Side-chain recognition between a nanobody and a DUF7696 family protein

An aspartate projects from a helix of the target, a DUF7696 family protein from Geminicoccus, and meets both an arginine and a serine of the starting nanobody. The surrounding site takes in more helical surface and a stretch of strand and loop near the target's N-terminus. All structures and outcomes here come from a structural model: they are plausible predictions, and none has been checked by experiment.

Target sequence, possibly a single domain of the protein: MTGIKVRSELSDEPVDIYSEAWRHECECRYVLDGLHSKESRNRWLYGSPDGAQPADGNFPRGCVAKIRGVEAADRIKAGVLDIIQSRKTRAAASS

Starting nanobody: DVQLVESGGGLVQPGGSLRLSCAASESILRLGRMAWYRQGPGEQRELVAVIFSDGNTKYADSVKGRFTISRDNAKNMVYLLMSNLRPEDTAVYYCNRFDESPWGQGTQVTVSS

Predicted starting complex, target first:
Amino acid sequence: MTGIKVRSELSDEPVDIYSEAWRHECECRYVLDGLHSKESRNRWLYGSPDGAQPADGNFPRGCVAKIRGVEAADRIKAGVLDIIQSRKTRAAASS
Amino acid sequence: DVQLVESGGGLVQPGGSLRLSCAASESILRLGRMAWYRQGPGEQRELVAVIFSDGNTKYADSVKGRFTISRDNAKNMVYLLMSNLRPEDTAVYYCNRFDESPWGQGTQVTVSS
Repeated sequence: MTGIKVRSELSDEPVDIYSEAWRHECECRYVLDGLHSKESRNRWLYGSPDGAQPADGNFPRGCVAKIRGVEAADRIKAGVLDIIQSRKTRAAASS
Repeated sequence: DVQLVESGGGLVQPGGSLRLSCAASESILRLGRMAWYRQGPGEQRELVAVIFSDGNTKYADSVKGRFTISRDNAKNMVYLLMSNLRPEDTAVYYCNRFDESPWGQGTQVTVSS
């Protein structure tokens, strides 16, 4: 299956919609667009509104850092920041 | 409040090599894209290289094939390896994560015989 490609908001490159890269980006987009504040996104990823990491490494139940590990949460946070930056760049170019 | 500190600049001869370092005050694993910029005398600041959160890289045409951006997550560092340097590469080099952080002091690279 040669892929249908869309422009990634994460890296601004074409990405195959059937790829793991696109699945990751979709999760980042869900976090950014479905959770309306920085605090809500931090709670989803790290279990607290400030995104603090517990000293003992024991993250609250239900957050990505607890379920999938802190590296998974960090990867999503970084992807969200990349999407934010790409959208700012496109908005500036349109005005 | 992420702080980024550039270092590693200096005076080099044409054709030489230099590695710039960018130390981050928090884990680079959770930061978005990281970039090197440069500004020559009387010039606008220009993007040189980008490393995206997924590890992809992009380069300005003027440095492609000569410069390599990389990161070391364990050391919390971003690097710019510059090879085959030319007088035109003379500039102050800045590490930045775009409009989220103020610009640092930069590190001076001078390519002169």

Residues are numbered sequentially along each chain, without an antibody numbering scheme. Every substitution is in the nanobody, and each variant is made from and compared with the incumbent, the best design up to that point.

1. The substitution p.Leu29Ile, in CDR1, is predicted to impair binding. Leu29 only grazes the target's Glu71, Asp74, Arg75 and Ala78, yet with isoleucine the model cannot place the nanobody reliably. Branching next to the backbone may disturb the loop, though such faint contacts do not establish a cause.

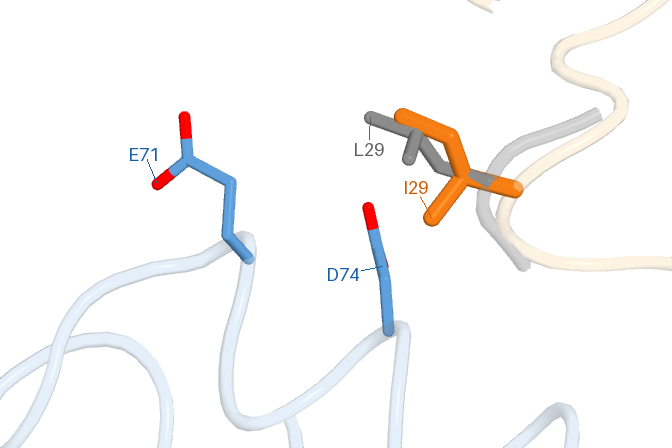
Close-up of p.Leu29Ile with target Glu71 and Asp74, showing the old side chain in gray, the new one in orange and the target's residues in blue. In every panel, a dashed line is a polar contact in that particular model; the description keeps to bonds found in a majority of the models.

2. With p.Arg33Thr, in CDR1, the nanobody is far less likely to bind, by the model. Arg33 forms a salt bridge with target Asp82, lies against Asp82 and Gln85, and hydrogen-bonds to Ser86 and the backbones of Leu10 and Asp82. Threonine has neither the charge nor the reach for this network, and no dependable pose emerges.

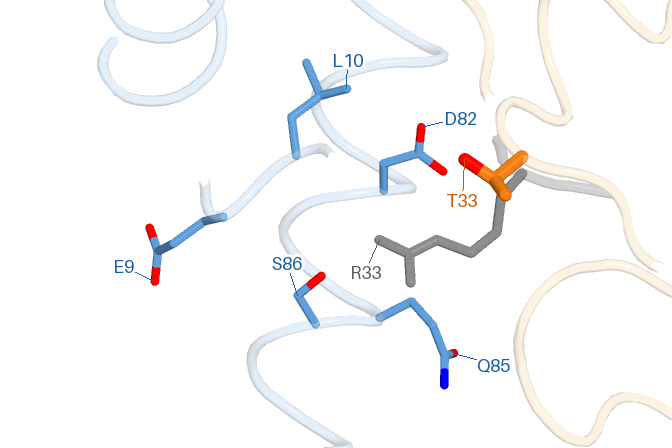
The p.Arg33Thr variant laid onto the earlier design's pose, with target Glu9, Leu10, Asp82, Gln85 and Ser86.

3. The CDR1 variant p.Arg30Tyr is far inferior by the score. Arg30 rests against target Asp74 and pairs with its charge, despite the like charge of target Lys77 nearby. Tyrosine leaves the binding mode uncertain, suggesting that a rigid, neutral ring is a poor replacement for a flexible cation here.

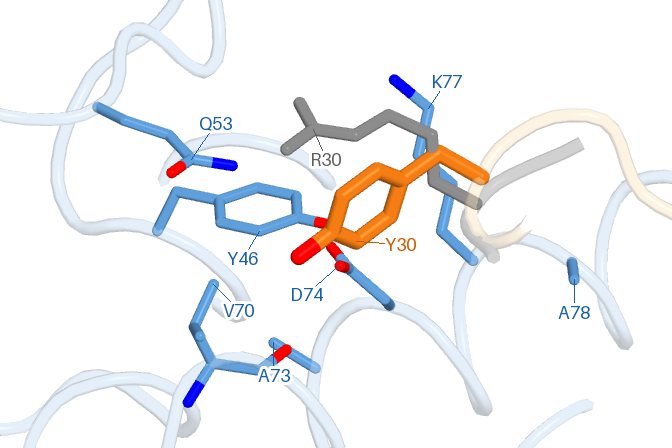
The p.Arg30Tyr variant laid onto the earlier design's pose, with target Tyr46, Gln53, Val70, Ala73, Asp74, Lys77 and Ala78.

4. In CDR2, p.Asp54Gly is predicted to improve binding. Asp54 lies against target Leu10, which glycine hardly reaches, but its neighbours gain: nanobody Phe52 meets target Asp12, and nanobody Asn56 contacts target Glu13 and hydrogen-bonds to the backbone of Ser11. Removing the side chain probably lets CDR2 settle closer, and it also takes a negative charge away from an acidic surface. This variant becomes the incumbent.

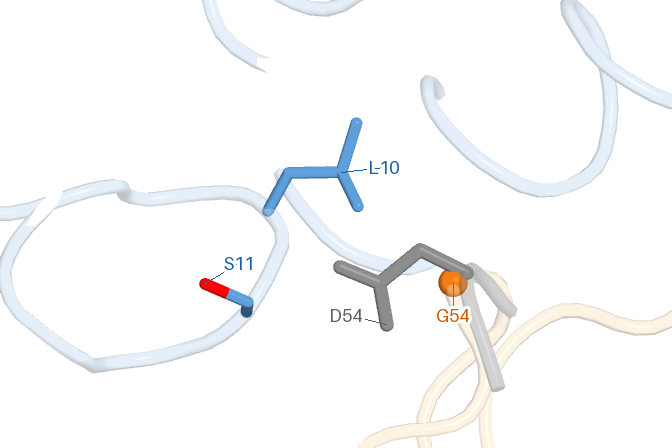
Close-up of p.Asp54Gly with target Leu10 and Ser11.

5. The CDR2 substitution p.Phe52Thr makes the nanobody less likely to bind, by the model. The phenyl ring covers target Ser11 and Asp12, whereas threonine merely brushes Leu10 and Asp82. Nanobody Arg33 gains a salt bridge to target Asp12 and a backbone hydrogen bond with Gln85, but loses its bonds to Ser86 and the Asp82 backbone. Nanobody Asn56 also releases the target's Ser11 backbone, so the ring seems to help position its neighbours.

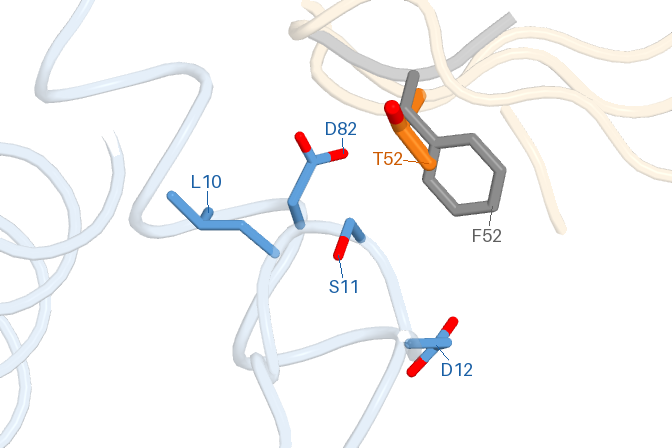
Close-up of p.Phe52Thr with target Leu10, Ser11, Asp12 and Asp82.

6. Next in CDR2, p.Ser53Phe is predicted to impair binding severely. Ser53 fits against target Ala78 and hydrogen-bonds to Asp82 through both its hydroxyl and its backbone. Phenylalanine lacks the hydroxyl and is probably too large to sit so near the helix, and the model finds no convincing arrangement for the complex.

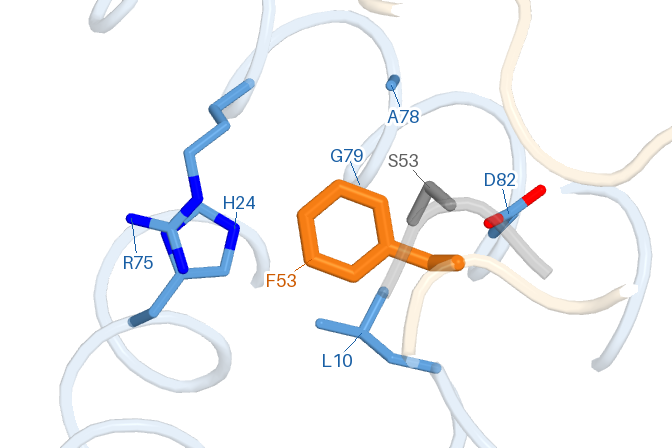
Close-up of p.Ser53Phe with target Leu10, His24, Arg75, Ala78, Gly79 and Asp82.

7. By the score, p.Arg33Pro is far inferior, and its placement on the target is unresolved. Arg33 engages target Asp82 through both side chain and backbone, besides reaching Gln85 and Ser86. Proline removes the charged group and the backbone NH together, so it presumably can reproduce little of this.

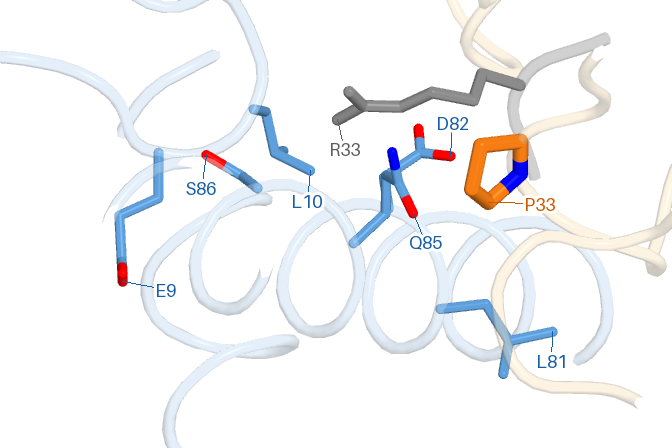
The p.Arg33Pro substitution with target Glu9, Leu10, Leu81, Asp82, Gln85 and Ser86.

8. The variant p.Arg30Asn is much less likely to bind, by the model. In this incumbent, Arg30 lies against target Asp74 and near Lys77, though without a salt bridge. Asparagine, like tyrosine, yields no trustworthy pose. Polarity alone appears insufficient, and arginine's length, charge or both may be needed.

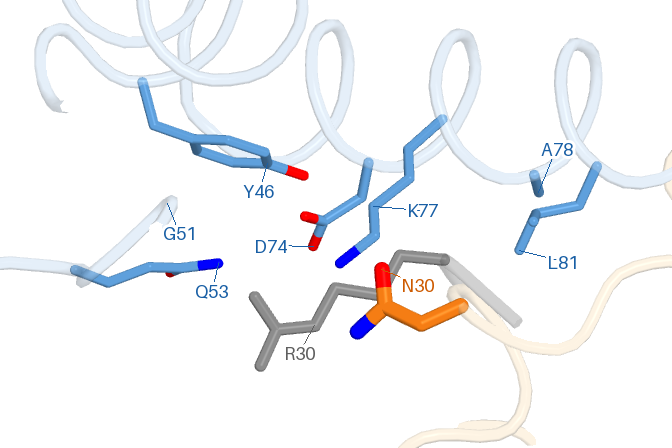
The p.Arg30Asn substitution with target Tyr46, Gly51, Gln53, Asp74, Lys77, Ala78 and Leu81.

9. Shortening a CDR2 side chain with p.Asn56Ser is predicted to impair binding greatly. Asn56 hydrogen-bonds to the backbone of target Ser11 and sits against Ser11 and Glu13. Serine keeps only a glancing contact with either, probably because its hydroxyl cannot span the distance that the amide does.

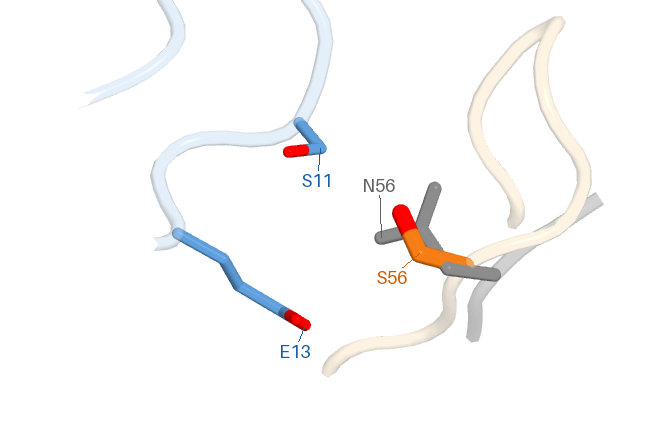
Close-up of p.Asn56Ser with target Ser11 and Glu13.

10. The variant p.Ser53Ala is inferior by the score. Alanine keeps the backbone hydrogen bond to target Asp82 but loses the side-chain bond and the contact with Ala78. Nanobody Lys58 also comes near the like charge of target Arg7. Since alanine is small enough to fit, the result suggests that the hydroxyl itself contributes.

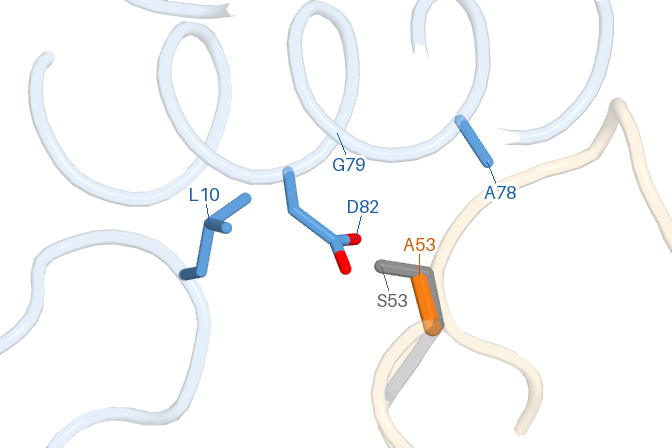
Close-up of p.Ser53Ala with target Leu10, Ala78, Gly79 and Asp82.

11. Adding a hydroxyl with p.Phe52Tyr is predicted to improve binding greatly. The ring still covers target Ser11 and Asp12, and the residue now hydrogen-bonds to Asp12 as well. That aspartate also changes its salt-bridge partner on the nanobody from Lys58 to Arg33. Tyrosine appears to suit the spot because it keeps the aromatic shape while offering a donor to the carboxylate. The variant becomes the incumbent, retaining Gly54.

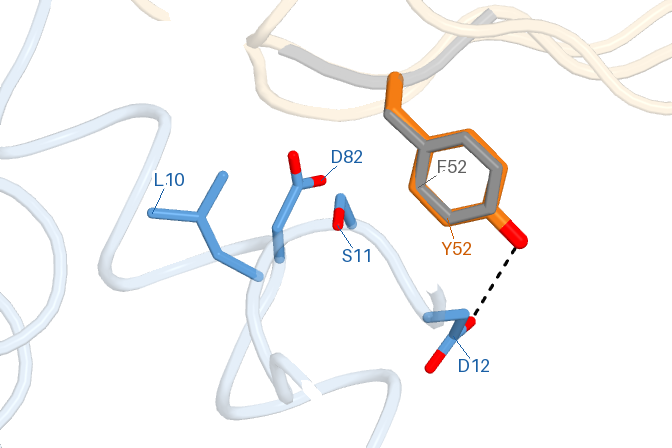
Close-up of p.Phe52Tyr with target Leu10, Ser11, Asp12 and Asp82.

12. With p.Ser53Arg, binding is less likely, by the model. The contacts of serine with target Ala78 and Asp82 disappear, and arginine lies instead against the similarly charged target Arg75. Elsewhere, nanobody Arg33 leaves target Gln85 and bonds to the Glu9 backbone, nanobody Arg97 meets target Leu81, and nanobody Asp1 pairs with target Lys38. These scattered changes suggest a shifted pose that does not repay the loss at Asp82.

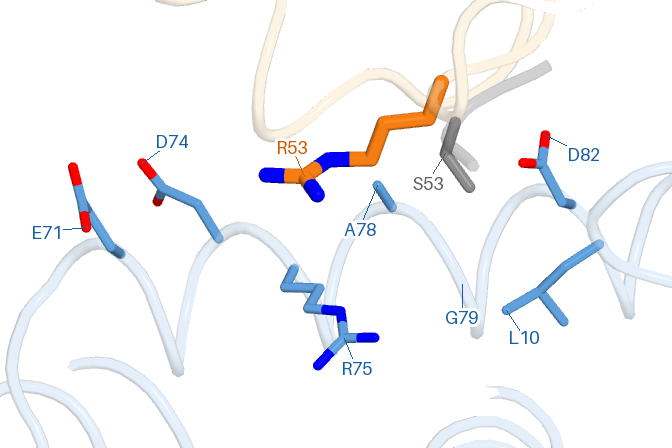
Close-up of p.Ser53Arg with target Leu10, Glu71, Asp74, Arg75, Ala78, Gly79 and Asp82.

13. The substitution p.Asn56Val gives a variant that is far inferior by the score. Asn56 by now hydrogen-bonds to target Glu13 as well as the Ser11 backbone, while the nonpolar valine only rests against Ser11. Nanobody Lys58 takes up contacts with both target residues, including a salt bridge to Glu13, but nanobody Tyr52 no longer lies against target Asp12. Together with the serine result, this points to a need for the amide's reach and polarity.

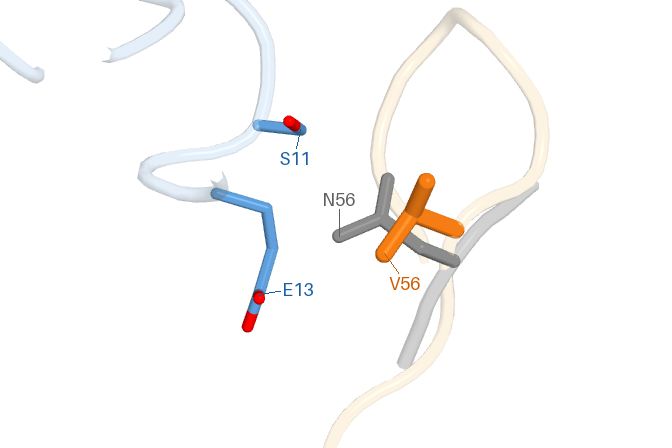
Close-up of p.Asn56Val with target Ser11 and Glu13.

14. For p.Arg33Ile, the prediction is sharply impaired binding. Arg33 now forms salt bridges with both Asp12 and Asp82 of the target, linking its strand and helix. Isoleucine offers these acids only hydrocarbon and, like threonine and proline, leaves the model without a credible pose.

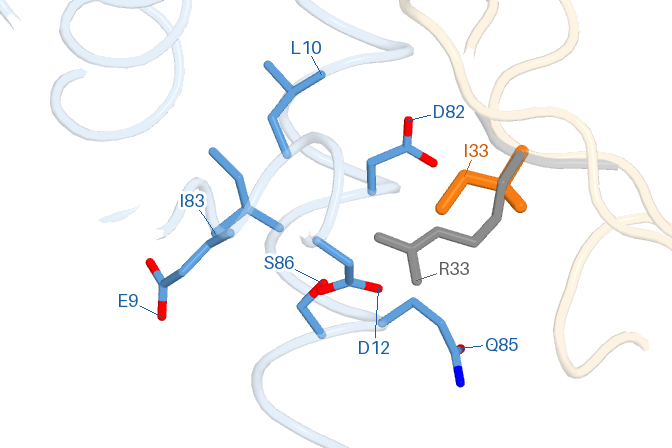
The p.Arg33Ile variant laid onto the earlier design's pose, with target Glu9, Leu10, Asp12, Asp82, Ile83, Gln85 and Ser86.

15. The variant p.Gly54Ser is far less likely to bind, by the model. Glycine skims target Leu10, and serine adds only faint contact with Ser11 and Asp82. Meanwhile nanobody Asn56 loses its hydrogen bond to target Glu13, and nanobody Glu100, in CDR3, loses its salt bridge to target Lys88. Neutral serine and charged aspartate both trail glycine, so space or backbone freedom probably matters more than charge alone.

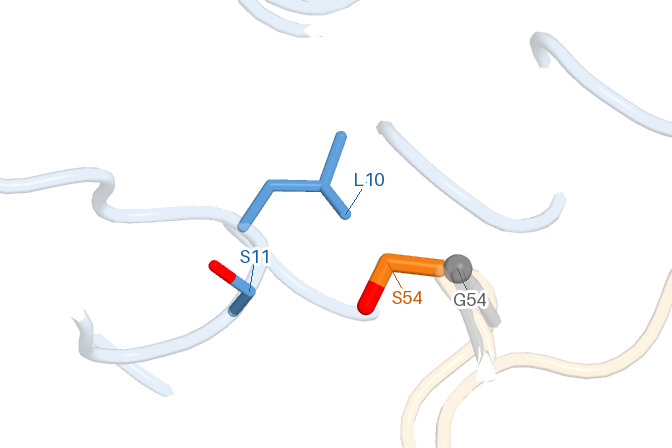
Close-up of p.Gly54Ser with target Leu10 and Ser11.

16. Removing the ring with p.Tyr52Gly is predicted to impair binding drastically, and no reliable complex is modelled. Glycine can neither cover target Ser11 and Asp12 nor supply the hydroxyl that bonds to Asp12. This agrees with the threonine variant in suggesting that the position needs an aromatic side chain.

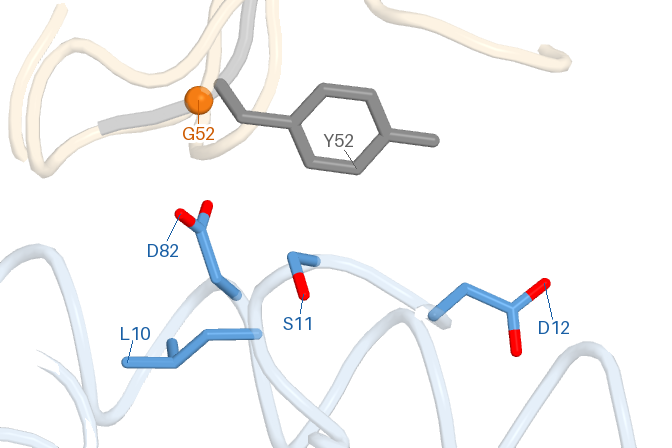
Close-up of p.Tyr52Gly with target Leu10, Ser11, Asp12 and Asp82.

17. In CDR1, p.Leu29Ser is superior by the score. Leucine has only marginal contact with target Glu71, Asp74, Arg75 and Ala78, whereas serine sits snugly against Asp74. A small polar group plausibly suits this highly charged helix face better than leucine or isoleucine does. The variant becomes the incumbent, keeping Tyr52 and Gly54.

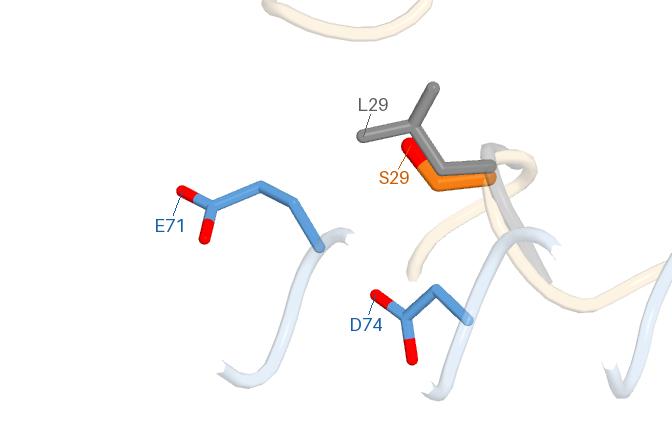
Close-up of p.Leu29Ser with target Glu71 and Asp74.

18. The CDR1 substitution p.Leu31Phe is predicted to leave binding essentially unchanged. Both side chains just skirt target Ala78 and Leu81, so the larger ring adds no close contact. Nanobody Arg30 is no longer near the like charge of target Lys77, but this brings no evident benefit, and the incumbent keeps Leu31.

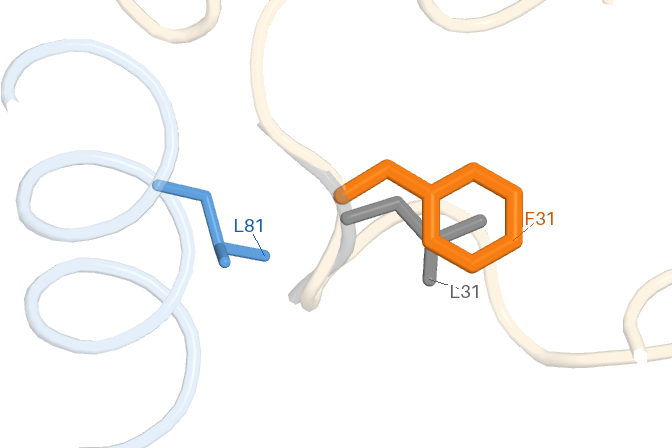
Close-up of p.Leu31Phe with target Leu81.

The best design overall is variant 17, which combines p.Leu29Ser, p.Phe52Tyr and p.Asp54Gly. It is far superior to the starting nanobody by the score, and its interface is predicted with confidence.

Final nanobody: DVQLVESGGGLVQPGGSLRLSCAASESISRLGRMAWYRQGPGEQRELVAVIYSGGNTKYADSVKGRFTISRDNAKNMVYLLMSNLRPEDTAVYYCNRFDESPWGQGTQVTVSS

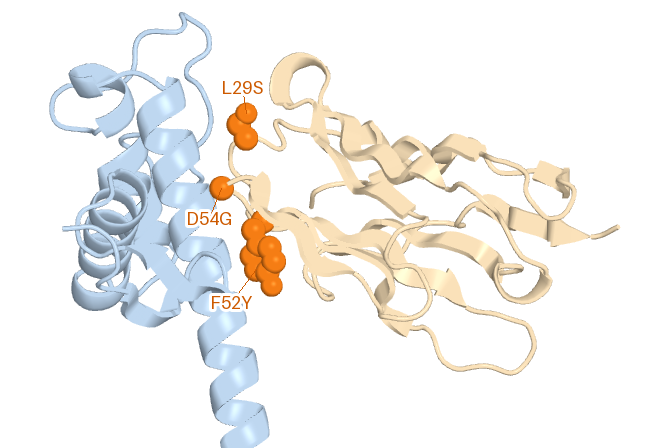
The whole final complex, with the target in pale blue, the nanobody in pale orange and the side chains that differ from the start as orange spheres.

The predictions favor a binder that meets this target's acidic residues with cations and well-placed hydrogen-bond donors. At the centre, they favor arginine at nanobody position 33, spanning target Asp12 and Asp82, and serine at 53, small enough to fit by target Ala78 while bonding to Asp82. Along the target's Leu10 to Glu13 stretch, they favor tyrosine at nanobody position 52, glycine at 54 and asparagine at 56.

Beside target Asp74, the model prefers serine at nanobody position 29 and arginine at 30, which in the final design pairs with Asp74 and also reaches target Tyr46 and the Gly51 backbone. Nanobody Lys58, Phe98 and Glu100 contact target Asp12, Gln85 and Lys88 respectively, but no substitution tests their importance. Nanobody position 31 accepts either leucine or phenylalanine.

On the same computed evidence, a binder should avoid neutral replacements for Arg30 or Arg33, large hydrophobic residues at 29, loss of the ring at 52, added bulk or loss of the hydroxyl at 53, a side chain at 54, and shorter or nonpolar residues at 56.